Researcher: The surface our minibinder covers on RelE, an addiction module toxin from Thiotrichales, takes in two helices, a strand and the loop that follows it.

The target sequence is: MWQTVTETPTFSKIADKFLDEVTKEELIEYIANNPTAGDIIQGTGGCRKLRWKRAGTGKSSGIRTIYYFYNEQNPIYLLLAYPKSVIDNITDETKNILKQSVSKLKGGML

The starting binder is: MNKEKVEKAIEEAEEFLGEKTEEAFTFYIRLLQLFNAKTEEEWKEQRKELEKAAEKYSPRFKEIVKKLFE

The predicted pose of the binder on its target:
């Protein structure tokens, strides 16, 4: 059974700015079939970061997607997206924002 | 909840994303969280978080936050 992938409103707004629709659909499908592919980000309550690029070229460009996968009984939540041109690495403040978001999501999973 | 003012602040913040700084990115994210608040309770929570974070912002971002809640 595939995992349901849900966009948070914040992710949707950011994705509209940085991703075309085809790329977003491919990214979502990949995450739905590979929920643990992203690397765990310490300090975020379990968010994962996945690098995503269009097929065929270059390691230096693409979109970083931050998402939360708790278990197979809950949707996967897309939280943030950004290109490398916006920020190199997420920092403690961004991690705290993610941690707060995860806390609210887990409250709804009971 | 004056979401029109928040939307204008988001547009301003977007101009600074090219600077590739944590401050610009987190400010943008905080504004989006405020804009997407669905209830008065969520709005108050996000406003409080944005104002608290703004204590560390540079003058330009502090001014945007100040004008947002006048």
């Amino acid at each position: 059974m595939w995992q349901t992938v849900t966009e948070t409103p914040t992710f949707s707004k950011i994705a509209d700015k940085f991703l075309d629709e085809v790329t977003k659909e491919e990214l979502i499908e990949y995450i739905a079939n590979n929920p643990t592919a992203g690397d765990i980000i310490q300090g975020t309550g379990g968010c994962r970061k996945l690098r995503w690029k269009r097929a065929g070229t270059g390691k230096s460009s693409g979109i970083r997607t931050i998402y939360y996968f708790y278990n197979e009984q809950n949707p996967i939540y897309l939280l943030l997206a950004y290109p490398k041109s916006v920020i190199d690495n997420i920092t403690d403040e961004t991690k705290n924002i993610l941690k707060q978001s995860v806390s609210k999501l887990k409250g709804g999973m009971l | 909840m004056n979401k029109e003012k928040v939307e204008k602040a988001i547009e301003e913040a977007e101009e600074f994303l090219g600077e590739k700084t944590e401050e610009a990115f987190t400010f943008y994210i905080r504004l989006l969280q405020l804009f997407n608040a669905k209830t008065e309770e969520e709005w108050k929570e996000q406003r409080k978080e944005l104002e608290k974070a703004a204590e560390k912002y540079s003058p330009r971002f502090k001014e945007i936050v100040k004008k947002l809640f006048e």

How does the binder sit there?

Modeller: Its second helix lies across hydrophobic residues, including target Ile14, Leu80, Tyr82, Ile87 and Ile97, with charged target residues such as Lys17, Asp88 and Glu93 nearby. Every structure and binding effect we discuss is inferred by computation, and none is measured.

Researcher: Each round alters the baseline, meaning the best binder so far. What happens with Glu14→His, Phe25→Trp, Thr26→Ala and Ile29→His?

Modeller: The variant comes out far behind in the prediction. It cannot be placed reliably, so its contacts are unknown. The original Phe25 and Ile29 cover hydrophobic target residues, and a bulkier ring or polar histidine may fit poorly there, but no substitution can be singled out.

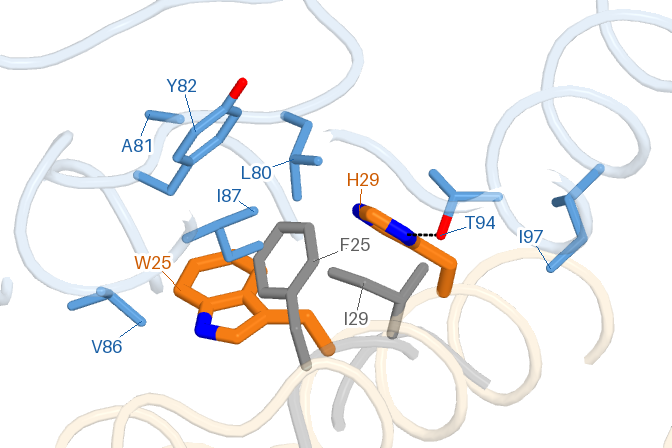
Phe25→Trp and Ile29→His by target Leu80, Tyr82 and Ile97, with old side chains gray, new ones orange and target residues blue. In every panel, a dashed line is a polar contact in that particular model; the text follows the consensus of the predictions, so the two can differ.

Researcher: What about Leu32→Val and Glu49→Asp?

Modeller: They are predicted to stabilize the complex, and both enter the baseline. Valine in helix 2 keeps leucine's contacts with target Thr10, Lys13 and Ile14, while position 49 only grazes target Gln100 either way. Binder Tyr28 and Phe35 gain contacts with target Ile14 and Lys13, so the benefit may be indirect.

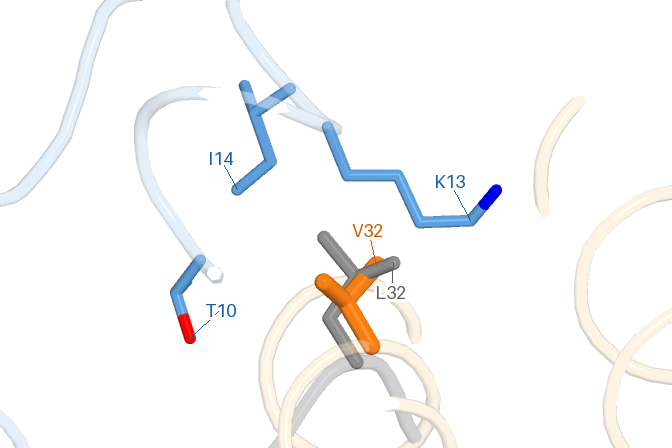
Leu32→Val beside target Thr10, Lys13 and Ile14.

Researcher: And Leu17→Phe, Glu22→Trp and Val32→Ile?

Modeller: This is expected to be a much weaker binder. Tryptophan spreads over the target loop but gives up glutamate's hydrogen bonds to target Thr91 and Thr94. Binder Phe25 loses target Val86 and Ile87, and binder Lys20 loses its salt bridge to target Asp88, which suggests crowding.

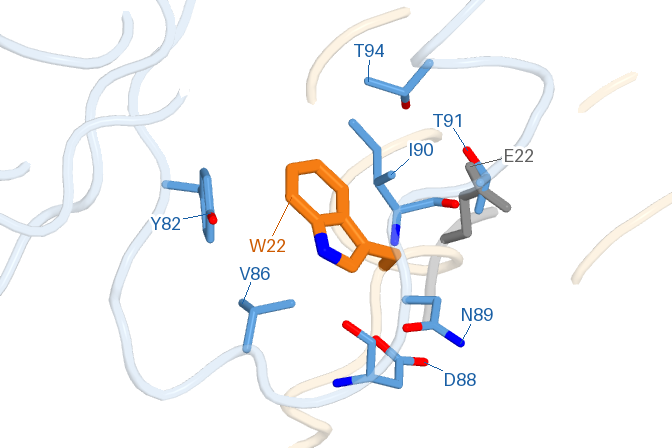
Glu22→Trp among target Tyr82, Val86, Asp88 and Thr91.

Researcher: How do Glu14→Lys and Leu17→Pro fare?

Modeller: They are predicted to destabilize the complex greatly, and no dependable arrangement emerges. Both original residues sit in helix 1 against target Lys17. Lysine would turn a salt bridge into repulsion, and proline tends to break helices; either could be responsible.

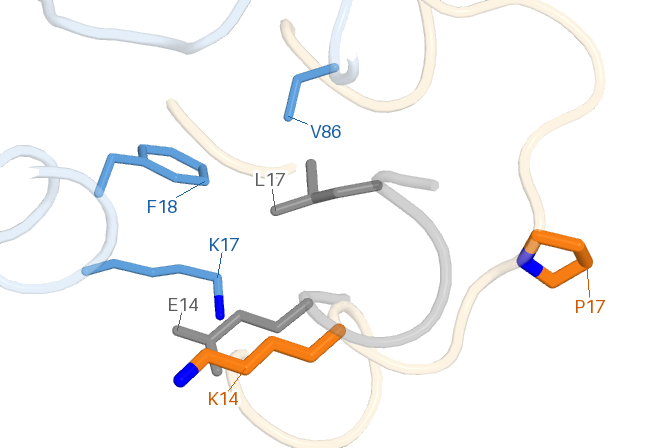
Leu17→Pro and Glu14→Lys, overlaid on the earlier pose, near target Lys17, Phe18 and Val86.

Researcher: Suppose we take Thr21→Ser, Val32→Leu and Ala53→Ser.

Modeller: That design comes out ahead in the prediction and becomes the baseline. Ser53, in helix 3, adds a hydroxyl that hydrogen-bonds to target Glu93, and binder Thr26 gains hydrogen bonds to target Thr91 and Thr94. Positions 21 and 32 keep their partners. Leucine's return suggests that valine itself is not essential.

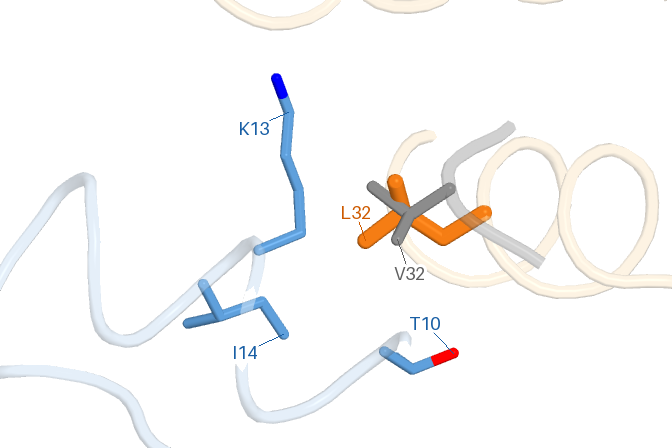
Val32→Leu against target Thr10, Lys13 and Ile14.

Researcher: What do Gln33→Ser, Glu42→Trp and Asp49→Gln do?

Modeller: The prediction puts them far behind. The short serine loses glutamine's hydrogen bond to target Thr10 and most of its contact with target Ile97, while Trp42 reaches target Gln100. Removing two acidic residues might matter too, but the contacts don't explain so large a drop.

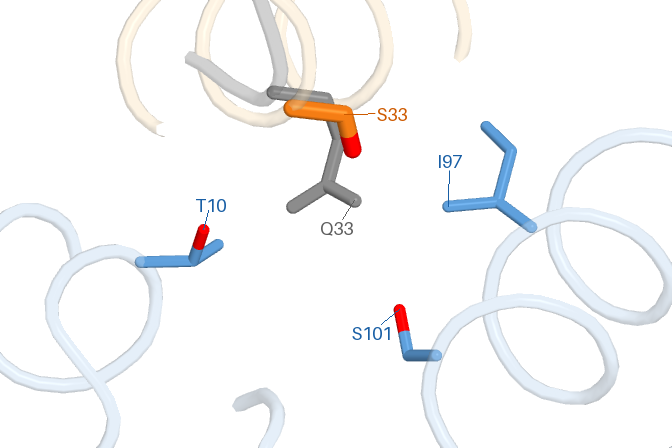
Gln33→Ser near target Thr10, Ile97 and Ser101.

Researcher: And Ser21→Thr, Glu22→Gln and Asp49→Glu?

Modeller: Conservative as they look, a much weaker binder is expected. Thr21 and Gln22 make more contact with the target loop, but binder Lys20, Phe25 and Thr26 lose their links to target Asp88, Val86 and Thr91 respectively. The new contacts may come at their neighbours' expense.

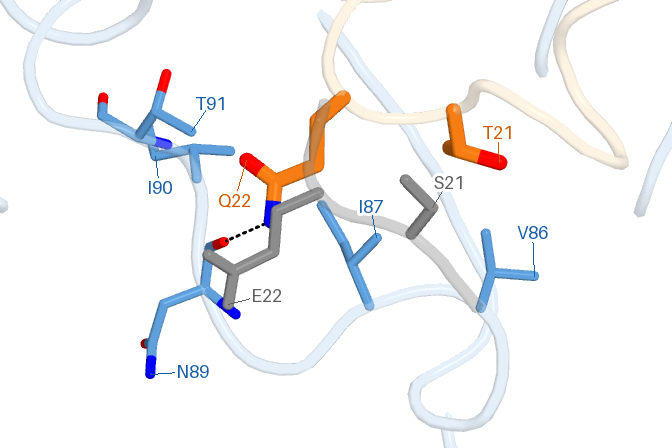
Glu22→Gln and Ser21→Thr along target Val86, Ile87, Asn89 and Thr91.

Researcher: Where do Glu22→Lys, Ile29→Val and Asp49→Lys leave us?

Modeller: Far behind in the prediction. The binder shifts, and its links to target Asp88 and Thr91 break. Valine, a carbon shorter than isoleucine, no longer reaches target Leu80, which may loosen the central packing. The two charge reversals add no contacts and could also contribute.

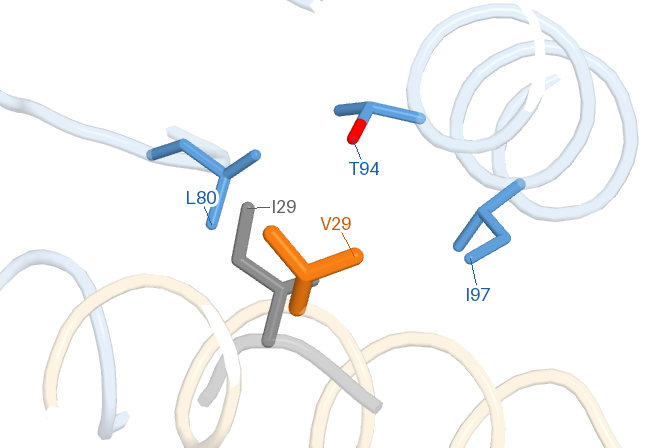
Ile29→Val facing target Leu80, Thr94 and Ile97.

Researcher: Consider Ile10→Val, Lys20→Ile, Ser21→Asn and Phe25→Leu.

Modeller: A large destabilization is predicted. Ile20, in the loop before helix 2, rests against target Val86 but cannot pair with target Asp88 as lysine does. Leu25 keeps target Tyr82 and Ile87 yet loses Val86. The missing charge and aromatic ring are plausible causes, as positions 10 and 21 remain peripheral.

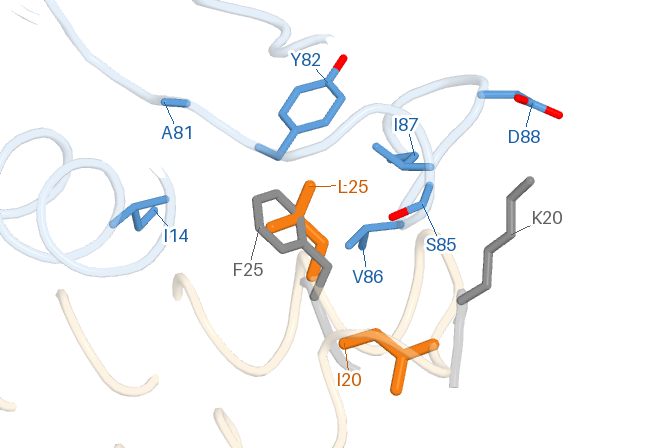
Phe25→Leu and Lys20→Ile near target Tyr82, Val86, Ile87 and Asp88.

Researcher: What of Tyr28→Phe, Arg30→Leu and Leu32→Tyr?

Modeller: Much weaker binding is expected. Leu30 still meets target Ile97 but lacks arginine's salt bridge to target Glu93, and binder Ser53 loses that glutamate too. Phe28 settles against target Ile14 and Lys17, and Tyr32 keeps leucine's partners, so the clearest loss is around the buried or bordering acid, target Glu93.

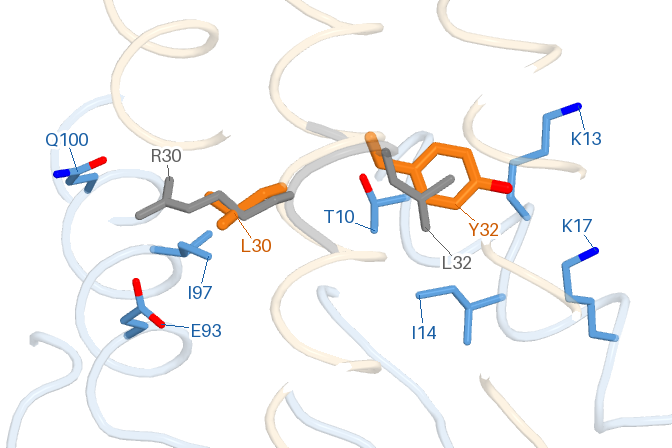
Leu32→Tyr and Arg30→Leu with target Thr10, Ile14, Glu93 and Ile97.

Researcher: How about Gly18→Lys, Glu22→Ala, Phe25→Tyr and Ser58→Gly?

Modeller: These are predicted to stabilize the complex, and all four join the baseline. Tyr25 keeps a ring against target Tyr82 and Ile87 and adds a hydrogen bond to the backbone of target Ala81. A hydroxyl suits an available backbone group on a strand, though it cannot take sole credit. Ala22 only brushes the target loop, and positions 18 and 58 make no lasting contact.

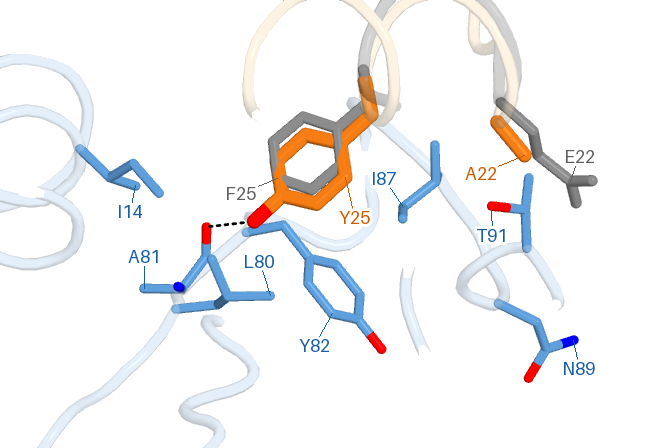
Phe25→Tyr and Glu22→Ala near target Ala81, Tyr82, Ile87 and Thr91.

Researcher: And Glu14→Asp, Leu17→Arg, Tyr25→Phe and Asn36→Asp?

Modeller: This set comes out behind in the prediction. Asp14 keeps the salt bridge to target Lys17, and Asp36 adds one to target Lys13, but Phe25 cannot hydrogen-bond to target Ala81. That loss, or placing charged Arg17 against hydrophobic target Phe18 and Val86, may outweigh the gain.

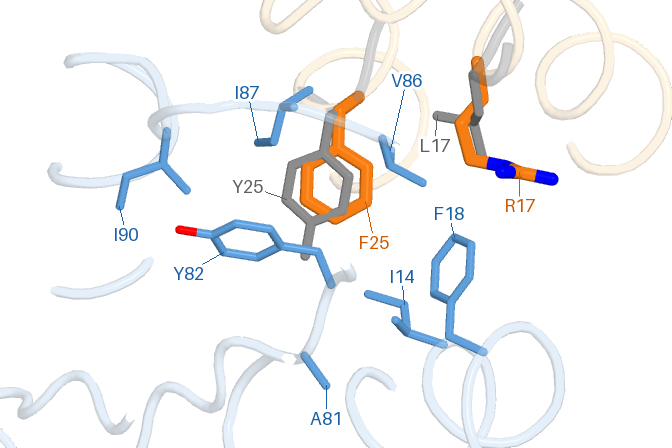
Tyr25→Phe and Leu17→Arg near target Phe18, Ala81, Tyr82 and Val86.

Researcher: What follows from Glu14→Ala, Lys20→His, Gln33→Asn and Phe35→Glu?

Modeller: Predicted binding is about level, so the baseline stays. Ala14 gives up the salt bridge to target Lys17, while Glu35 forms one with target Lys13 and Asn33 hydrogen-bonds to target Thr10. His20 holds target Asp88 through a hydrogen bond and bonds to the backbone of target Ser85. Gains and losses may cancel.

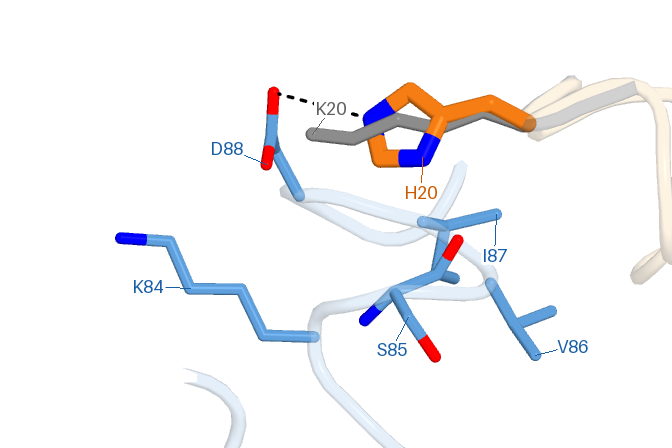
Lys20→His beside target Ser85, Val86, Ile87 and Asp88.

Researcher: Take Lys20→Glu, Ser21→Arg and Phe35→Tyr.

Modeller: The complex is predicted to be far less stable. Glu20 leaves target Asp88 for Pro83 and Ser85, as like charges might dictate. Binder Tyr25 loses target Ala81 and Ile87, and Tyr35 drops the contact with target Lys13. The disturbance seems to spread into the centre of the interface.

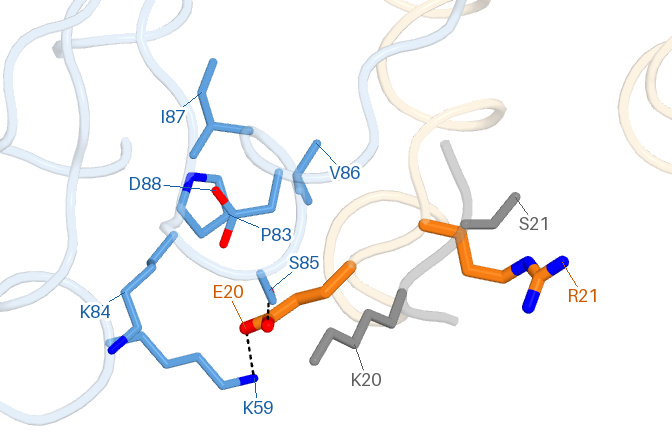
Lys20→Glu and Ser21→Arg near target Pro83, Ser85, Val86 and Asp88.

Researcher: What about Glu14→Asp with Gln33→Met?

Modeller: The prediction is essentially unchanged, and neither is kept. The shorter acid still pairs with target Lys17, and methionine lies more fully against target Ile97. Aspartate therefore seems tolerable at 14, making it a less likely cause of the earlier setback involving Arg17 and Phe25.

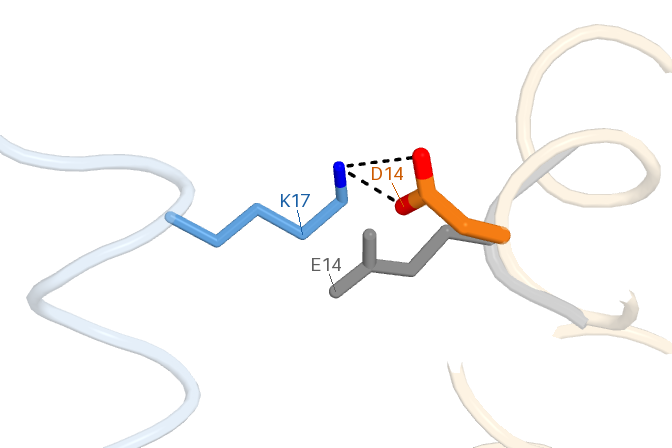
Glu14→Asp opposite target Lys17.

Researcher: And Ala22→Tyr, Tyr25→Phe, Phe35→Met and Lys56→Arg?

Modeller: Expect a much weaker binder. Tyr22 fills space against target Ile87, Asn89 and Thr91, but Phe25 again lacks the bond to target Ala81, and Met35 leaves target Lys13. Arg56 preserves the salt bridge to target Glu93. As with tryptophan, a big ring at 22 adds contact with no apparent reward.

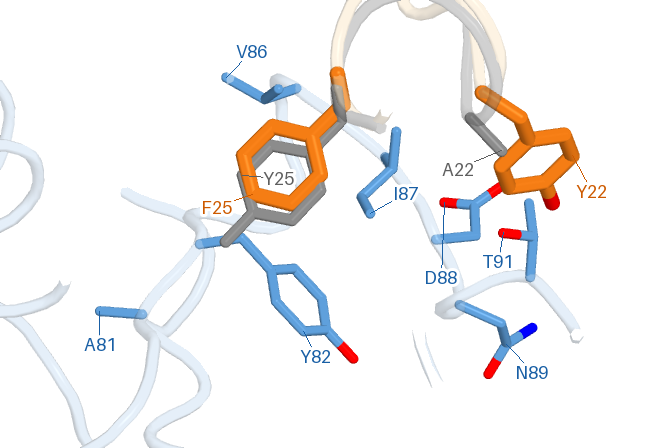
Tyr25→Phe and Ala22→Tyr near target Ala81, Tyr82, Ile87 and Asn89.

Researcher: How do Tyr25→Trp, Arg30→Glu and Lys56→Leu compare?

Modeller: They fall far behind in the prediction, with the binder's position unresolved. The baseline's Arg30 and Lys56 both pair with target Glu93; this variant removes both positive charges and introduces an acid. Tryptophan also lacks tyrosine's hydroxyl and may be too large. Any of these could matter.

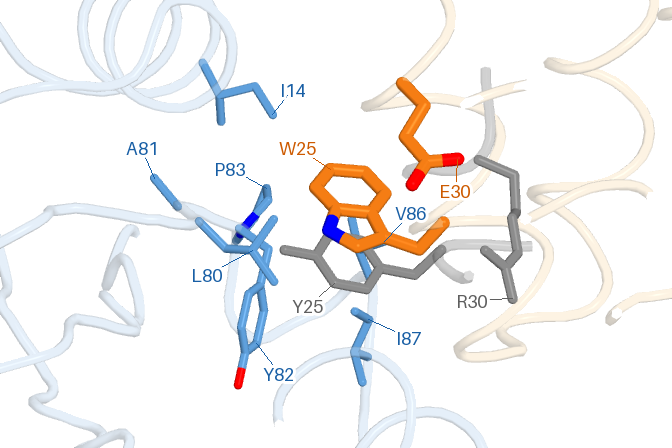
Tyr25→Trp and Arg30→Glu, shown with target Leu80, Ala81, Tyr82 and Ile87.

Researcher: What about Tyr28→Phe and Arg30→Leu as a pair?

Modeller: They are predicted to destabilize the complex. Target Glu93 again loses both the arginine and binder Ser53, while Phe28 hardly meets the target, so the lost polar contacts are the likelier cause. The drop is smaller than with Leu32→Tyr included, hinting that tyrosine fits poorly at 32, although the baselines differ.

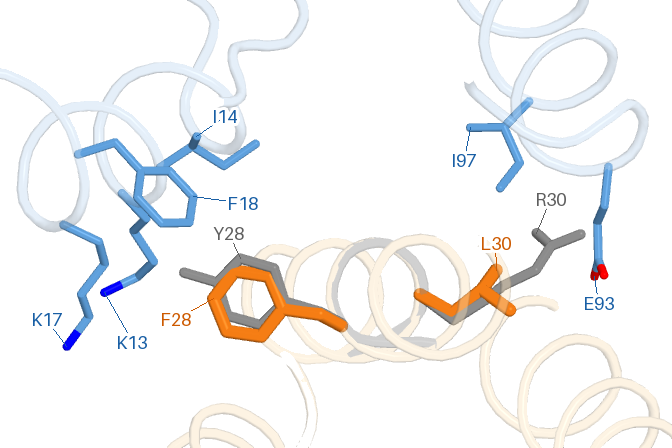
Arg30→Leu and Tyr28→Phe near target Ile14, Lys17, Glu93 and Ile97.

Researcher: And Lys20→Val, Glu23→Ser and Tyr57→Leu?

Modeller: A far weaker binder is expected. Val20 and Leu57 lose the links to target Asp88 and Glu93, which their nonpolar side chains cannot supply. Binder Lys18 picks up Asp88, but binder Glu14 and Leu17 release target Lys17, so the rescue appears incomplete. Position 23 stays marginal.

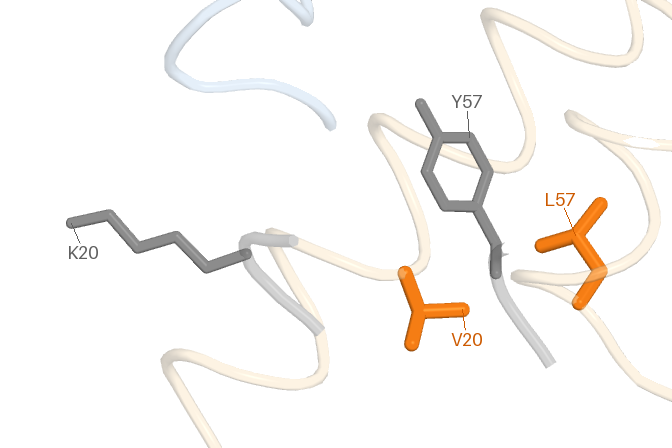
Lys20→Val and Tyr57→Leu, with the old binder overlaid on the new pose and no target residue near enough to draw.

Researcher: Which design is best overall?

Modeller: The baseline from the round that introduces Tyr25. It comes out far ahead of the start in the prediction, with a confidently modelled interface. It carries Gly18→Lys, Thr21→Ser, Glu22→Ala, Phe25→Tyr, Glu49→Asp, Ala53→Ser and Ser58→Gly.

Its sequence is: MNKEKVEKAIEEAEEFLKEKSAEAYTFYIRLLQLFNAKTEEEWKEQRKDLEKSAEKYGPRFKEIVKKLFE

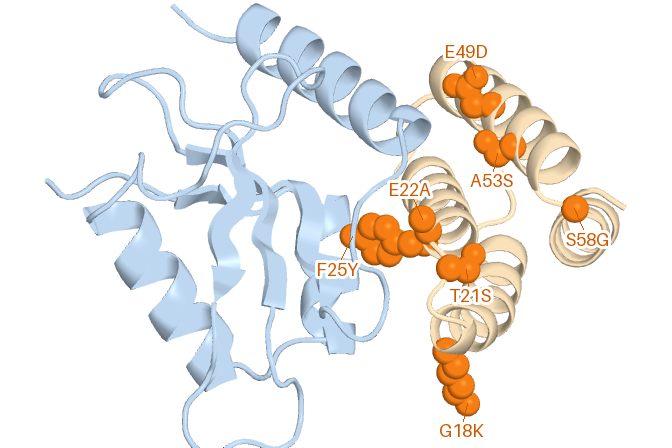
The whole final complex, target pale blue and binder pale orange, with side chains that differ from the start as orange spheres.

Researcher: So what does this target want from a binder?

Modeller: The predictions favor a hydrophobic centre with matched polar partners around it, though grouped substitutions leave individual credit uncertain. On the binder, that means tyrosine at 25 for target Ala81, Tyr82 and Ile87, isoleucine at 29 for target Leu80 and Ile97, and leucine or valine at 32 for target Ile14. Binder Leu17 covers target Val86, while Thr26 and Asn36 hydrogen-bond to target threonines.

Target Glu93 is best served by binder Arg30, Ser53, Lys56 and Tyr57, and target Asp88 by lysine or perhaps histidine at 20. Positions 14 and 33 look more forgiving. The predictions argue against large rings at 22, tryptophan at 25, proline in helix 1, and acidic or nonpolar replacements for the residues that engage the target's Asp88 and Glu93.